Target, toxin RelE2: MNIKFSGRAEADLDAIHDYIARHNEAAAERVIQRILQAVAVLENFPLLGRDGSVDGTREFPIARLPYFVVYRIVDEAQLRVLTIMHTARQYPPS

Starting antibody Fv, numbered sequentially along each chain: VH: QITLKESGPTLVKPTQTLTLTCSFSGFSLSTHGMAVGWIRQPPGKALEWLALINYYDFKAHTTSLKTRLTISKDTSKNQVVLTMTNMDPVDTATYYCARIVIIKGRKSVYFDIWGQGTTVTVSS VL: ELVLTQPPSVSAAPGQKVTISCSGSSSNIGAYSVSWYQQLPGTAPKLLIYDNNKRPSGIPDRFSGSKSGTSATLGITGLQTGDEADYYCGTFDSSTDEIVFGGGTELTVL

Every structure and binding outcome here comes from prediction, not measurement.

## Design 1: Gly33Arg

Problem: Relative to the starting antibody, our first reference, would heavy-chain Gly33Arg be expected to raise or lower binding?

Solution: Lower it sharply, the prediction says. Gly33 in CDR-H1 has no steady target contact, and with arginine there the antibody cannot be placed reliably. The loop may lack room for a large side chain.

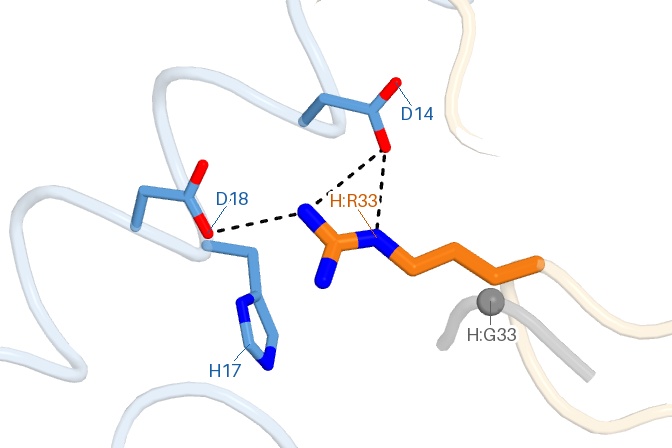
Heavy-chain Gly33Arg, with the old residue gray, the new one orange, and target Asp14, His17 and Asp18 blue. Throughout, dashed lines are the polar contacts of just the one model drawn; the text counts only contacts that most of the models share.

## Design 2: Ser30Gln

Problem: If we swap in heavy-chain Ser30Gln, does the antibody hold the target any differently?

Solution: Yes, its predicted hold weakens. Ser30 in CDR-H1 makes a backbone hydrogen bond to target Gln33. The mutant sits in a different pose, with Gln30 making one to target Arg8 instead, so the small serine may suit the original arrangement better.

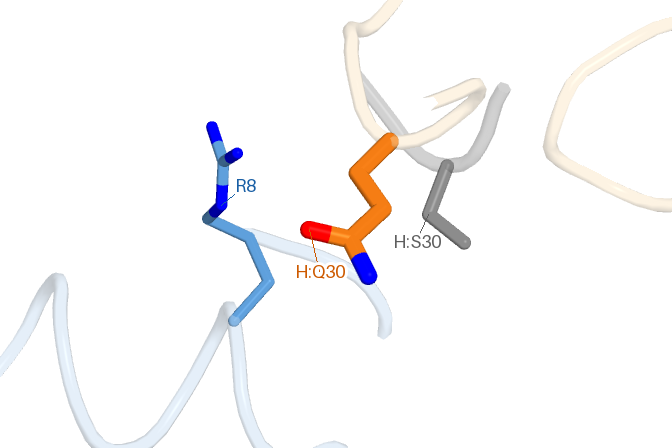
Heavy-chain Ser30Gln near target Arg8, with the old antibody laid onto the new pose.

## Design 3: His32Phe and Phe58Lys

Problem: What are heavy-chain His32Phe and Phe58Lys likely to do to binding?

Solution: They are predicted to enhance it. In CDR-H1, Phe32 keeps histidine's contacts with target His17, Ile32 and Glu29, but rests against target Asp14 instead of hydrogen bonding to it. In CDR-H2, Phe58 only grazes target Glu10, whereas Lys58 lies against it and forms a salt bridge. Heavy-chain Thr31 loses its packing against target Glu29.

The new charge pair plausibly helps, though neither mutation can be credited alone. Both carry forward into the new reference.

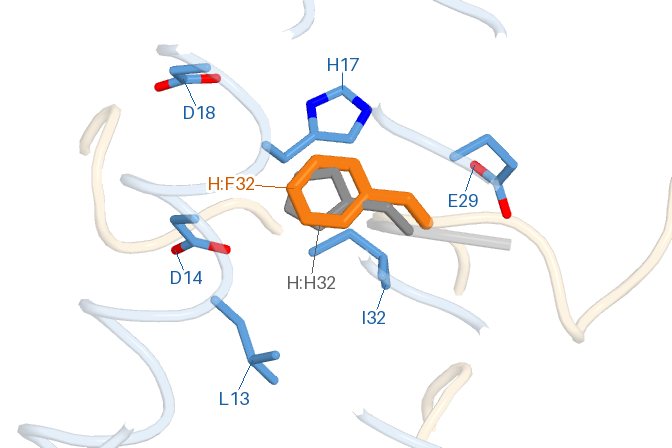
Heavy-chain His32Phe among target Asp14, His17, Glu29 and Ile32.

## Design 4: Asp57Phe and Lys58Glu

Problem: Would heavy-chain Asp57Phe with Lys58Glu raise or lower binding relative to the reference?

Solution: Lower it, by prediction. Neither residue at CDR-H2 position 57 touches the target steadily. Glu58 replaces the salt bridge with a negative charge near target Glu10, which probably repels it. Heavy-chain Tyr55 gains packing against target Leu13, but in CDR-H3, Lys104 loses its backbone hydrogen bond to target Asp14 and Arg106 its packing against target Asp18.

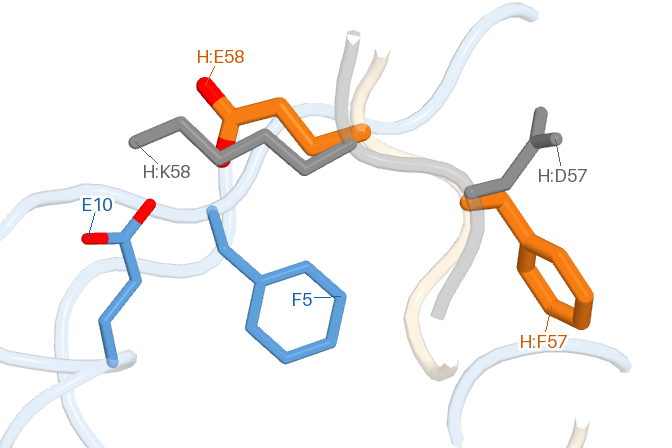
Heavy-chain Asp57Phe and Lys58Glu with target Phe5 and Glu10.

## Design 5: Lys58Glu

Problem: Does heavy-chain Lys58Glu alone change the antibody's hold?

Solution: Yes, it is expected to lose much of it. The lysine that pairs with target Glu10 is gone, and no dependable pose emerges. This mutation is thus harmful by itself, consistent with repulsion between two acids.

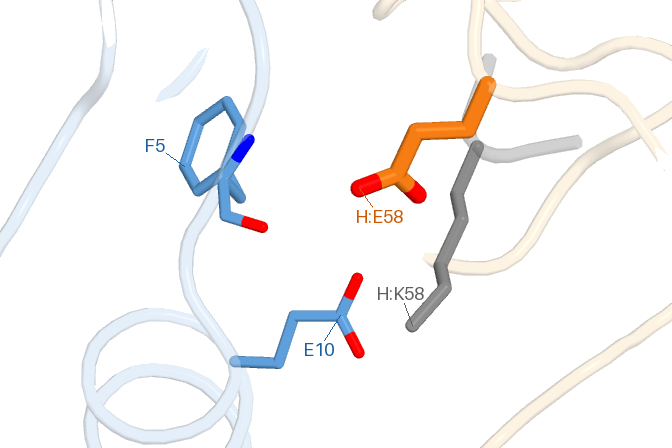
Heavy-chain Lys58Glu beside target Phe5 and Glu10.

## Design 6: Phe32Tyr

Problem: What is heavy-chain Phe32Tyr likely to do to binding?

Solution: Enhance it, as modelled. The ring still lies against target Asp14, His17 and Ile32, and the backbone hydrogen bond to target Glu29 remains. Tyrosine's hydroxyl adds a hydrogen bond to target Asp14, which apparently outweighs the loss of heavy-chain Lys104's backbone bond to that residue. Tyr32 joins Lys58 in the new reference.

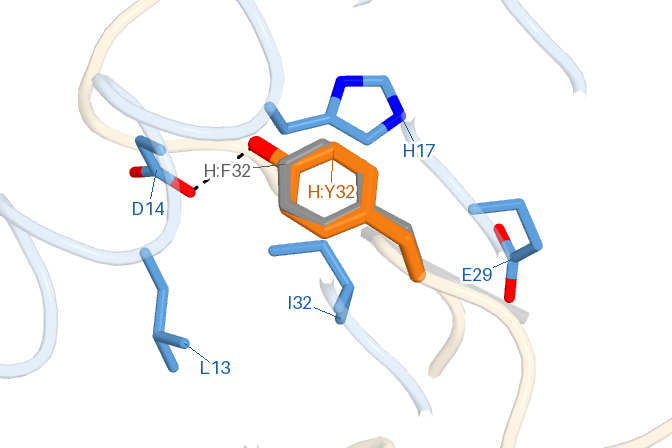
Heavy-chain Phe32Tyr among target Asp14, His17, Glu29 and Ile32.

## Design 7: Tyr56Phe and Lys58Glu

Problem: Should heavy-chain Tyr56Phe with Lys58Glu raise or lower binding?

Solution: Predicted binding falls steeply. In the reference, Tyr56 of CDR-H2 nestles against target Phe5, Glu10 and Leu13 and hydrogen bonds to that glutamate. The mutations remove both its hydroxyl and the nearby positive charge, and the antibody finds no convincing placement.

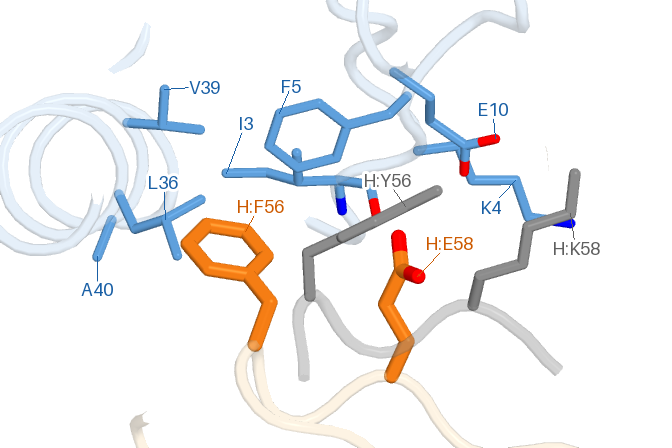
Heavy-chain Tyr56Phe and Lys58Glu with target residues including Phe5, Glu10 and Leu36.

## Design 8: Gly33Arg

Problem: With Tyr32 and Lys58 now in the heavy chain, does Gly33Arg alter the hold?

Solution: Yes, the computed hold is far weaker. Replacing a glycine that has no steady contact again leaves the pose uncertain, so the improved reference does not rescue arginine here.

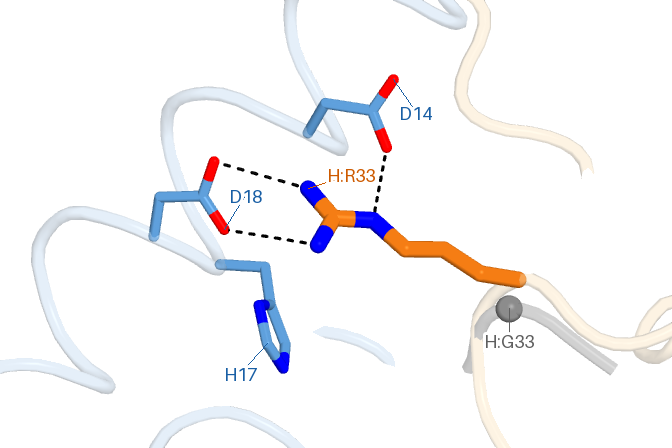
Heavy-chain Gly33Arg near target Asp14, His17 and Asp18.

## Design 9: Gly33Arg and Tyr56Phe

Problem: What is the likely effect of combining heavy-chain Gly33Arg and Tyr56Phe?

Solution: A large drop in predicted binding. The design adds bulk at position 33 and removes the hydroxyl that bonds to target Glu10, and it yields no trustworthy pose. Since Gly33Arg is so damaging alone, this says little about Tyr56Phe.

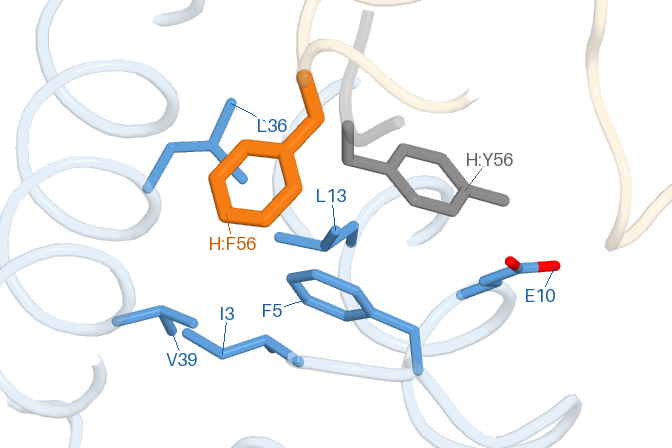
Heavy-chain Tyr56Phe with target residues including Phe5, Glu10 and Leu13.

## Design 10: Lys58Glu

Problem: Would heavy-chain Lys58Glu raise or lower binding now that the reference carries Tyr32?

Solution: It is expected to lower it greatly. The salt bridge to target Glu10 can no longer form, and the pose is again unresolved. Heavy-chain Tyr32 does not appear to compensate.

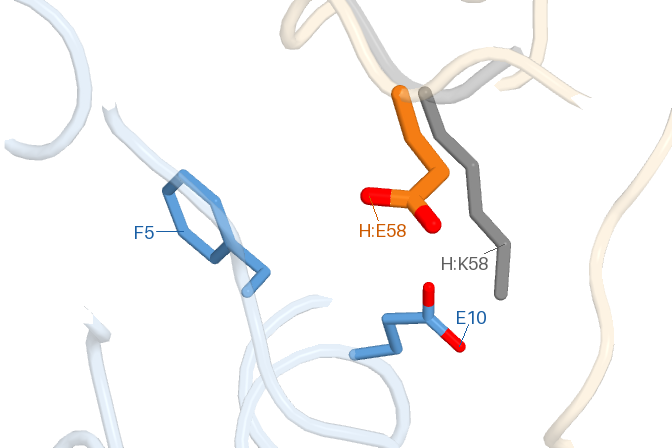
Heavy-chain Lys58Glu with target Phe5 and Glu10.

## Design 11: Gly33Arg and Phe111Val

Problem: If we swap in heavy-chain Gly33Arg and Phe111Val, does the antibody hold on differently?

Solution: Yes, far less well in the prediction. Unlike glycine, Arg33 here forms salt bridges with target Asp14 and Asp18, and both packs against and hydrogen bonds to target His17. Position 111 in CDR-H3 has no steady contact before or after.

Meanwhile, heavy-chain Tyr32 gains packing against target Leu13 and hydrogen bonds to the target backbone at Leu13 and Asp14, but loses its packing against Asp14 and its backbone bond to target Glu29. Heavy-chain Ser30 loses its bond to target Gln33. Arginine may win its contacts by displacing CDR-H1, though Val111 could also contribute to the loss.

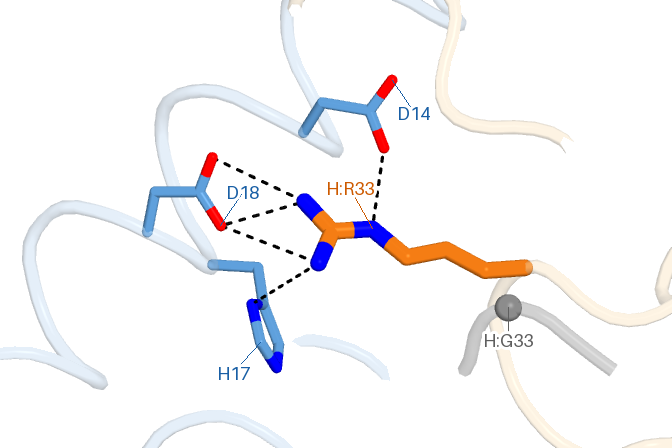
Heavy-chain Gly33Arg beside target Asp14, His17 and Asp18.

## Design 12: Asp57Phe and Lys58Glu

Problem: What are heavy-chain Asp57Phe and Lys58Glu likely to do to the current reference?

Solution: Greatly diminish its predicted binding. Position 57 still makes no steady contact. Glu58 finds a salt bridge with target Lys4 but remains near target Glu10, so the new pairing seems a poor substitute for the one lysine makes.

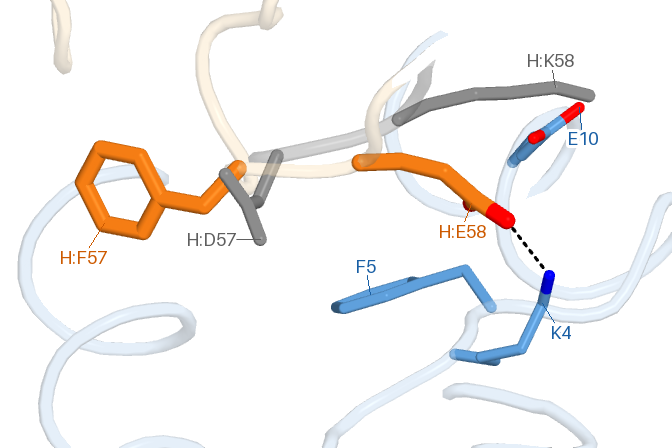
Heavy-chain Asp57Phe and Lys58Glu with target Lys4, Phe5 and Glu10.

## Design 13: Tyr56Phe

Problem: Would heavy-chain Tyr56Phe alone raise or lower binding?

Solution: Lower it severely, as computed, with no reliable pose. Phenylalanine retains the ring that meets target Phe5, Glu10 and Leu13 in the reference and lacks only the hydroxyl. This suggests that the hydrogen bond to target Glu10 is an important anchor.

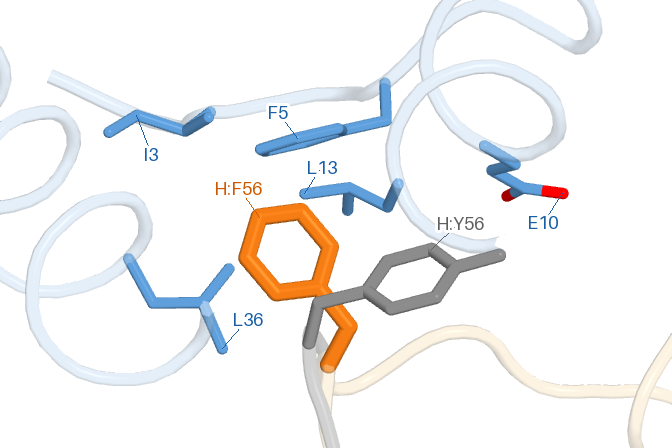
Heavy-chain Tyr56Phe among target Phe5, Glu10, Leu13 and Leu36.

## Design 14: Thr31His and Tyr55Phe

Problem: Do heavy-chain Thr31His and Tyr55Phe change the grip on the target?

Solution: Yes, the modelled grip is much weaker. In CDR-H1, Thr31 only brushes target Glu29 and Gln33, while His31 packs against that glutamate. In CDR-H2, either ring at position 55 rests on target Leu36. These contacts do not explain the loss, and neither mutation can be singled out.

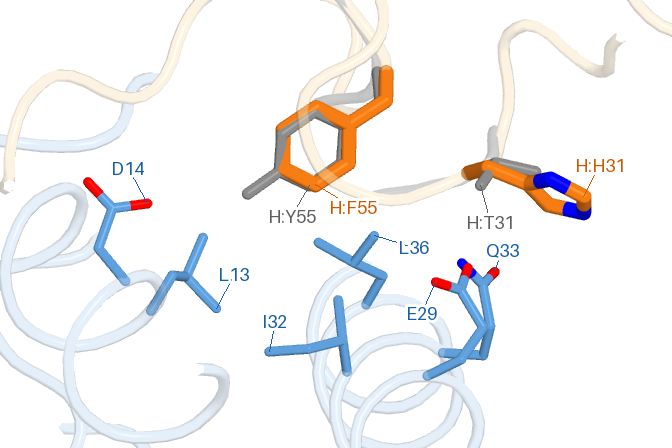
Heavy-chain Thr31His and Tyr55Phe with target residues including Glu29, Gln33 and Leu36.

## Design 15: Thr31Glu and Tyr56His

Problem: How are heavy-chain Thr31Glu and Tyr56His likely to affect binding?

Solution: They are predicted to diminish it greatly. Glu31, like threonine, hardly reaches target Glu29 and Gln33. His56 still meets target Phe5 and Glu10 but loses the hydrogen bond to the latter and the packing against target Leu13. Histidine's shorter reach may be responsible, although the added acid at position 31 could also matter.

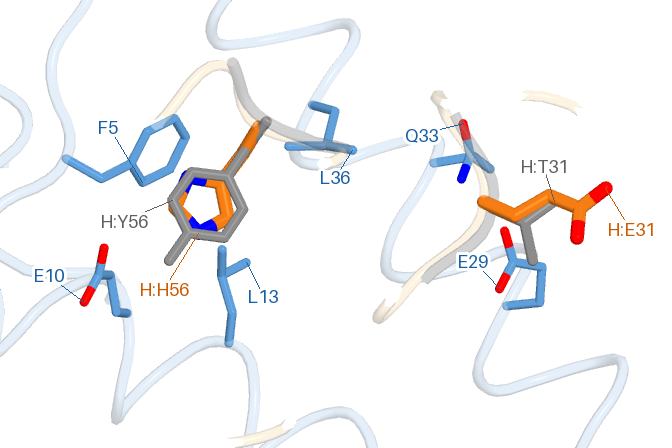
Heavy-chain Thr31Glu and Tyr56His with target Phe5, Glu10, Leu13, Glu29 and Gln33.

## Design 16: Tyr56Asn

Problem: Is heavy-chain Tyr56Asn expected to raise or lower binding?

Solution: Lower it by a wide predicted margin, and the pose is uncertain. Asparagine can form hydrogen bonds, but it is probably too small to cover target Phe5 and Leu13 and reach target Glu10 as tyrosine does.

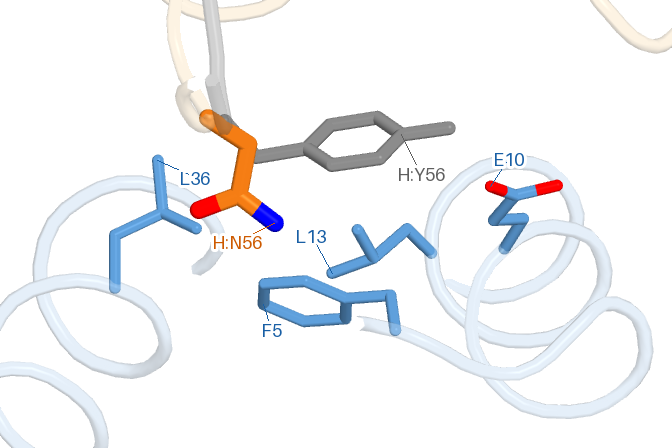
Heavy-chain Tyr56Asn laid onto the earlier design's pose, with target Phe5, Glu10, Leu13 and Leu36.

## Design 17: Tyr32Ser and Phe111Ile

Problem: If we swap in heavy-chain Tyr32Ser and Phe111Ile, does the hold change?

Solution: Yes, much of the predicted hold is lost, and no clear pose remains. Serine lacks the ring that lies against target Asp14, His17 and Ile32, a plausible cause. Phe111 has no steady target contact, but its replacement might disturb CDR-H3, so the blame cannot be divided.

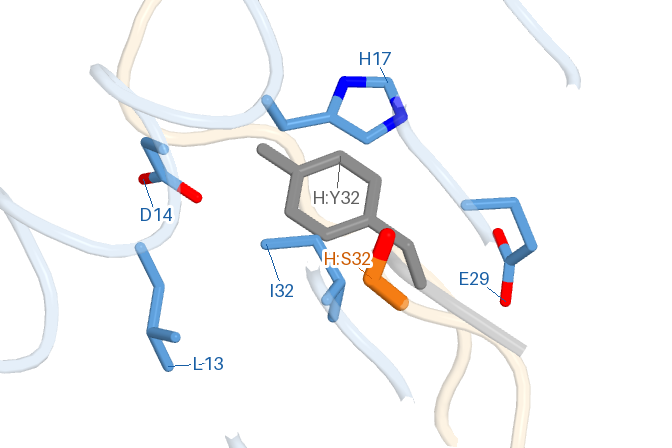
Heavy-chain Tyr32Ser laid onto the earlier design's pose, with target Asp14, His17, Glu29 and Ile32.

## What the predictions favor

Design 6 is the best overall. It differs from the start by heavy-chain His32Tyr and Phe58Lys and is predicted to bind far better, with moderate confidence in its modelled interface.

Its sequence: VH: QITLKESGPTLVKPTQTLTLTCSFSGFSLSTYGMAVGWIRQPPGKALEWLALINYYDKKAHTTSLKTRLTISKDTSKNQVVLTMTNMDPVDTATYYCARIVIIKGRKSVYFDIWGQGTTVTVSS VL: ELVLTQPPSVSAAPGQKVTISCSGSSSNIGAYSVSWYQQLPGTAPKLLIYDNNKRPSGIPDRFSGSKSGTSATLGITGLQTGDEADYYCGTFDSSTDEIVFGGGTELTVL

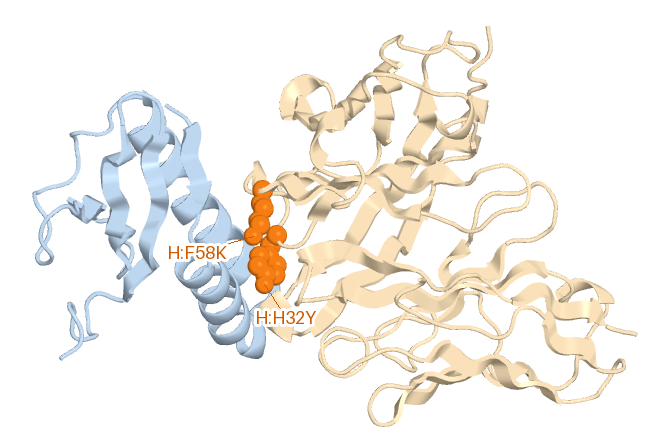
The whole final complex, with the target pale blue, the antibody pale orange and the side chains that differ from the start as orange spheres.

The predictions favor an interface carried by the heavy chain, which pairs with the target's helical acids Glu10, Asp14 and Asp18 while covering nearby hydrophobic residues. They favor tyrosine at heavy-chain positions 32 and 56, where a ring supplies packing and a hydroxyl bonds to target Asp14 and Glu10, respectively. At heavy-chain position 58 they favor a positive side chain, lysine, facing target Glu10.

Other heavy-chain residues support these. Ser30 and Gly105 make backbone hydrogen bonds to target Gln33 and Asp14, respectively, Tyr55 covers target Leu36, and Arg106 engages target His17 and Asp18.

In the heavy chain, the predictions argue against glutamate at 58, phenylalanine or asparagine at 56, glutamine at 30, and the pairing of His31 with Phe55. Histidine at 56 and serine at 32 also fare poorly, though each is tried only alongside another mutation. Position 33 is better left as glycine, since arginine lowers predicted binding even in the design where it forms salt bridges.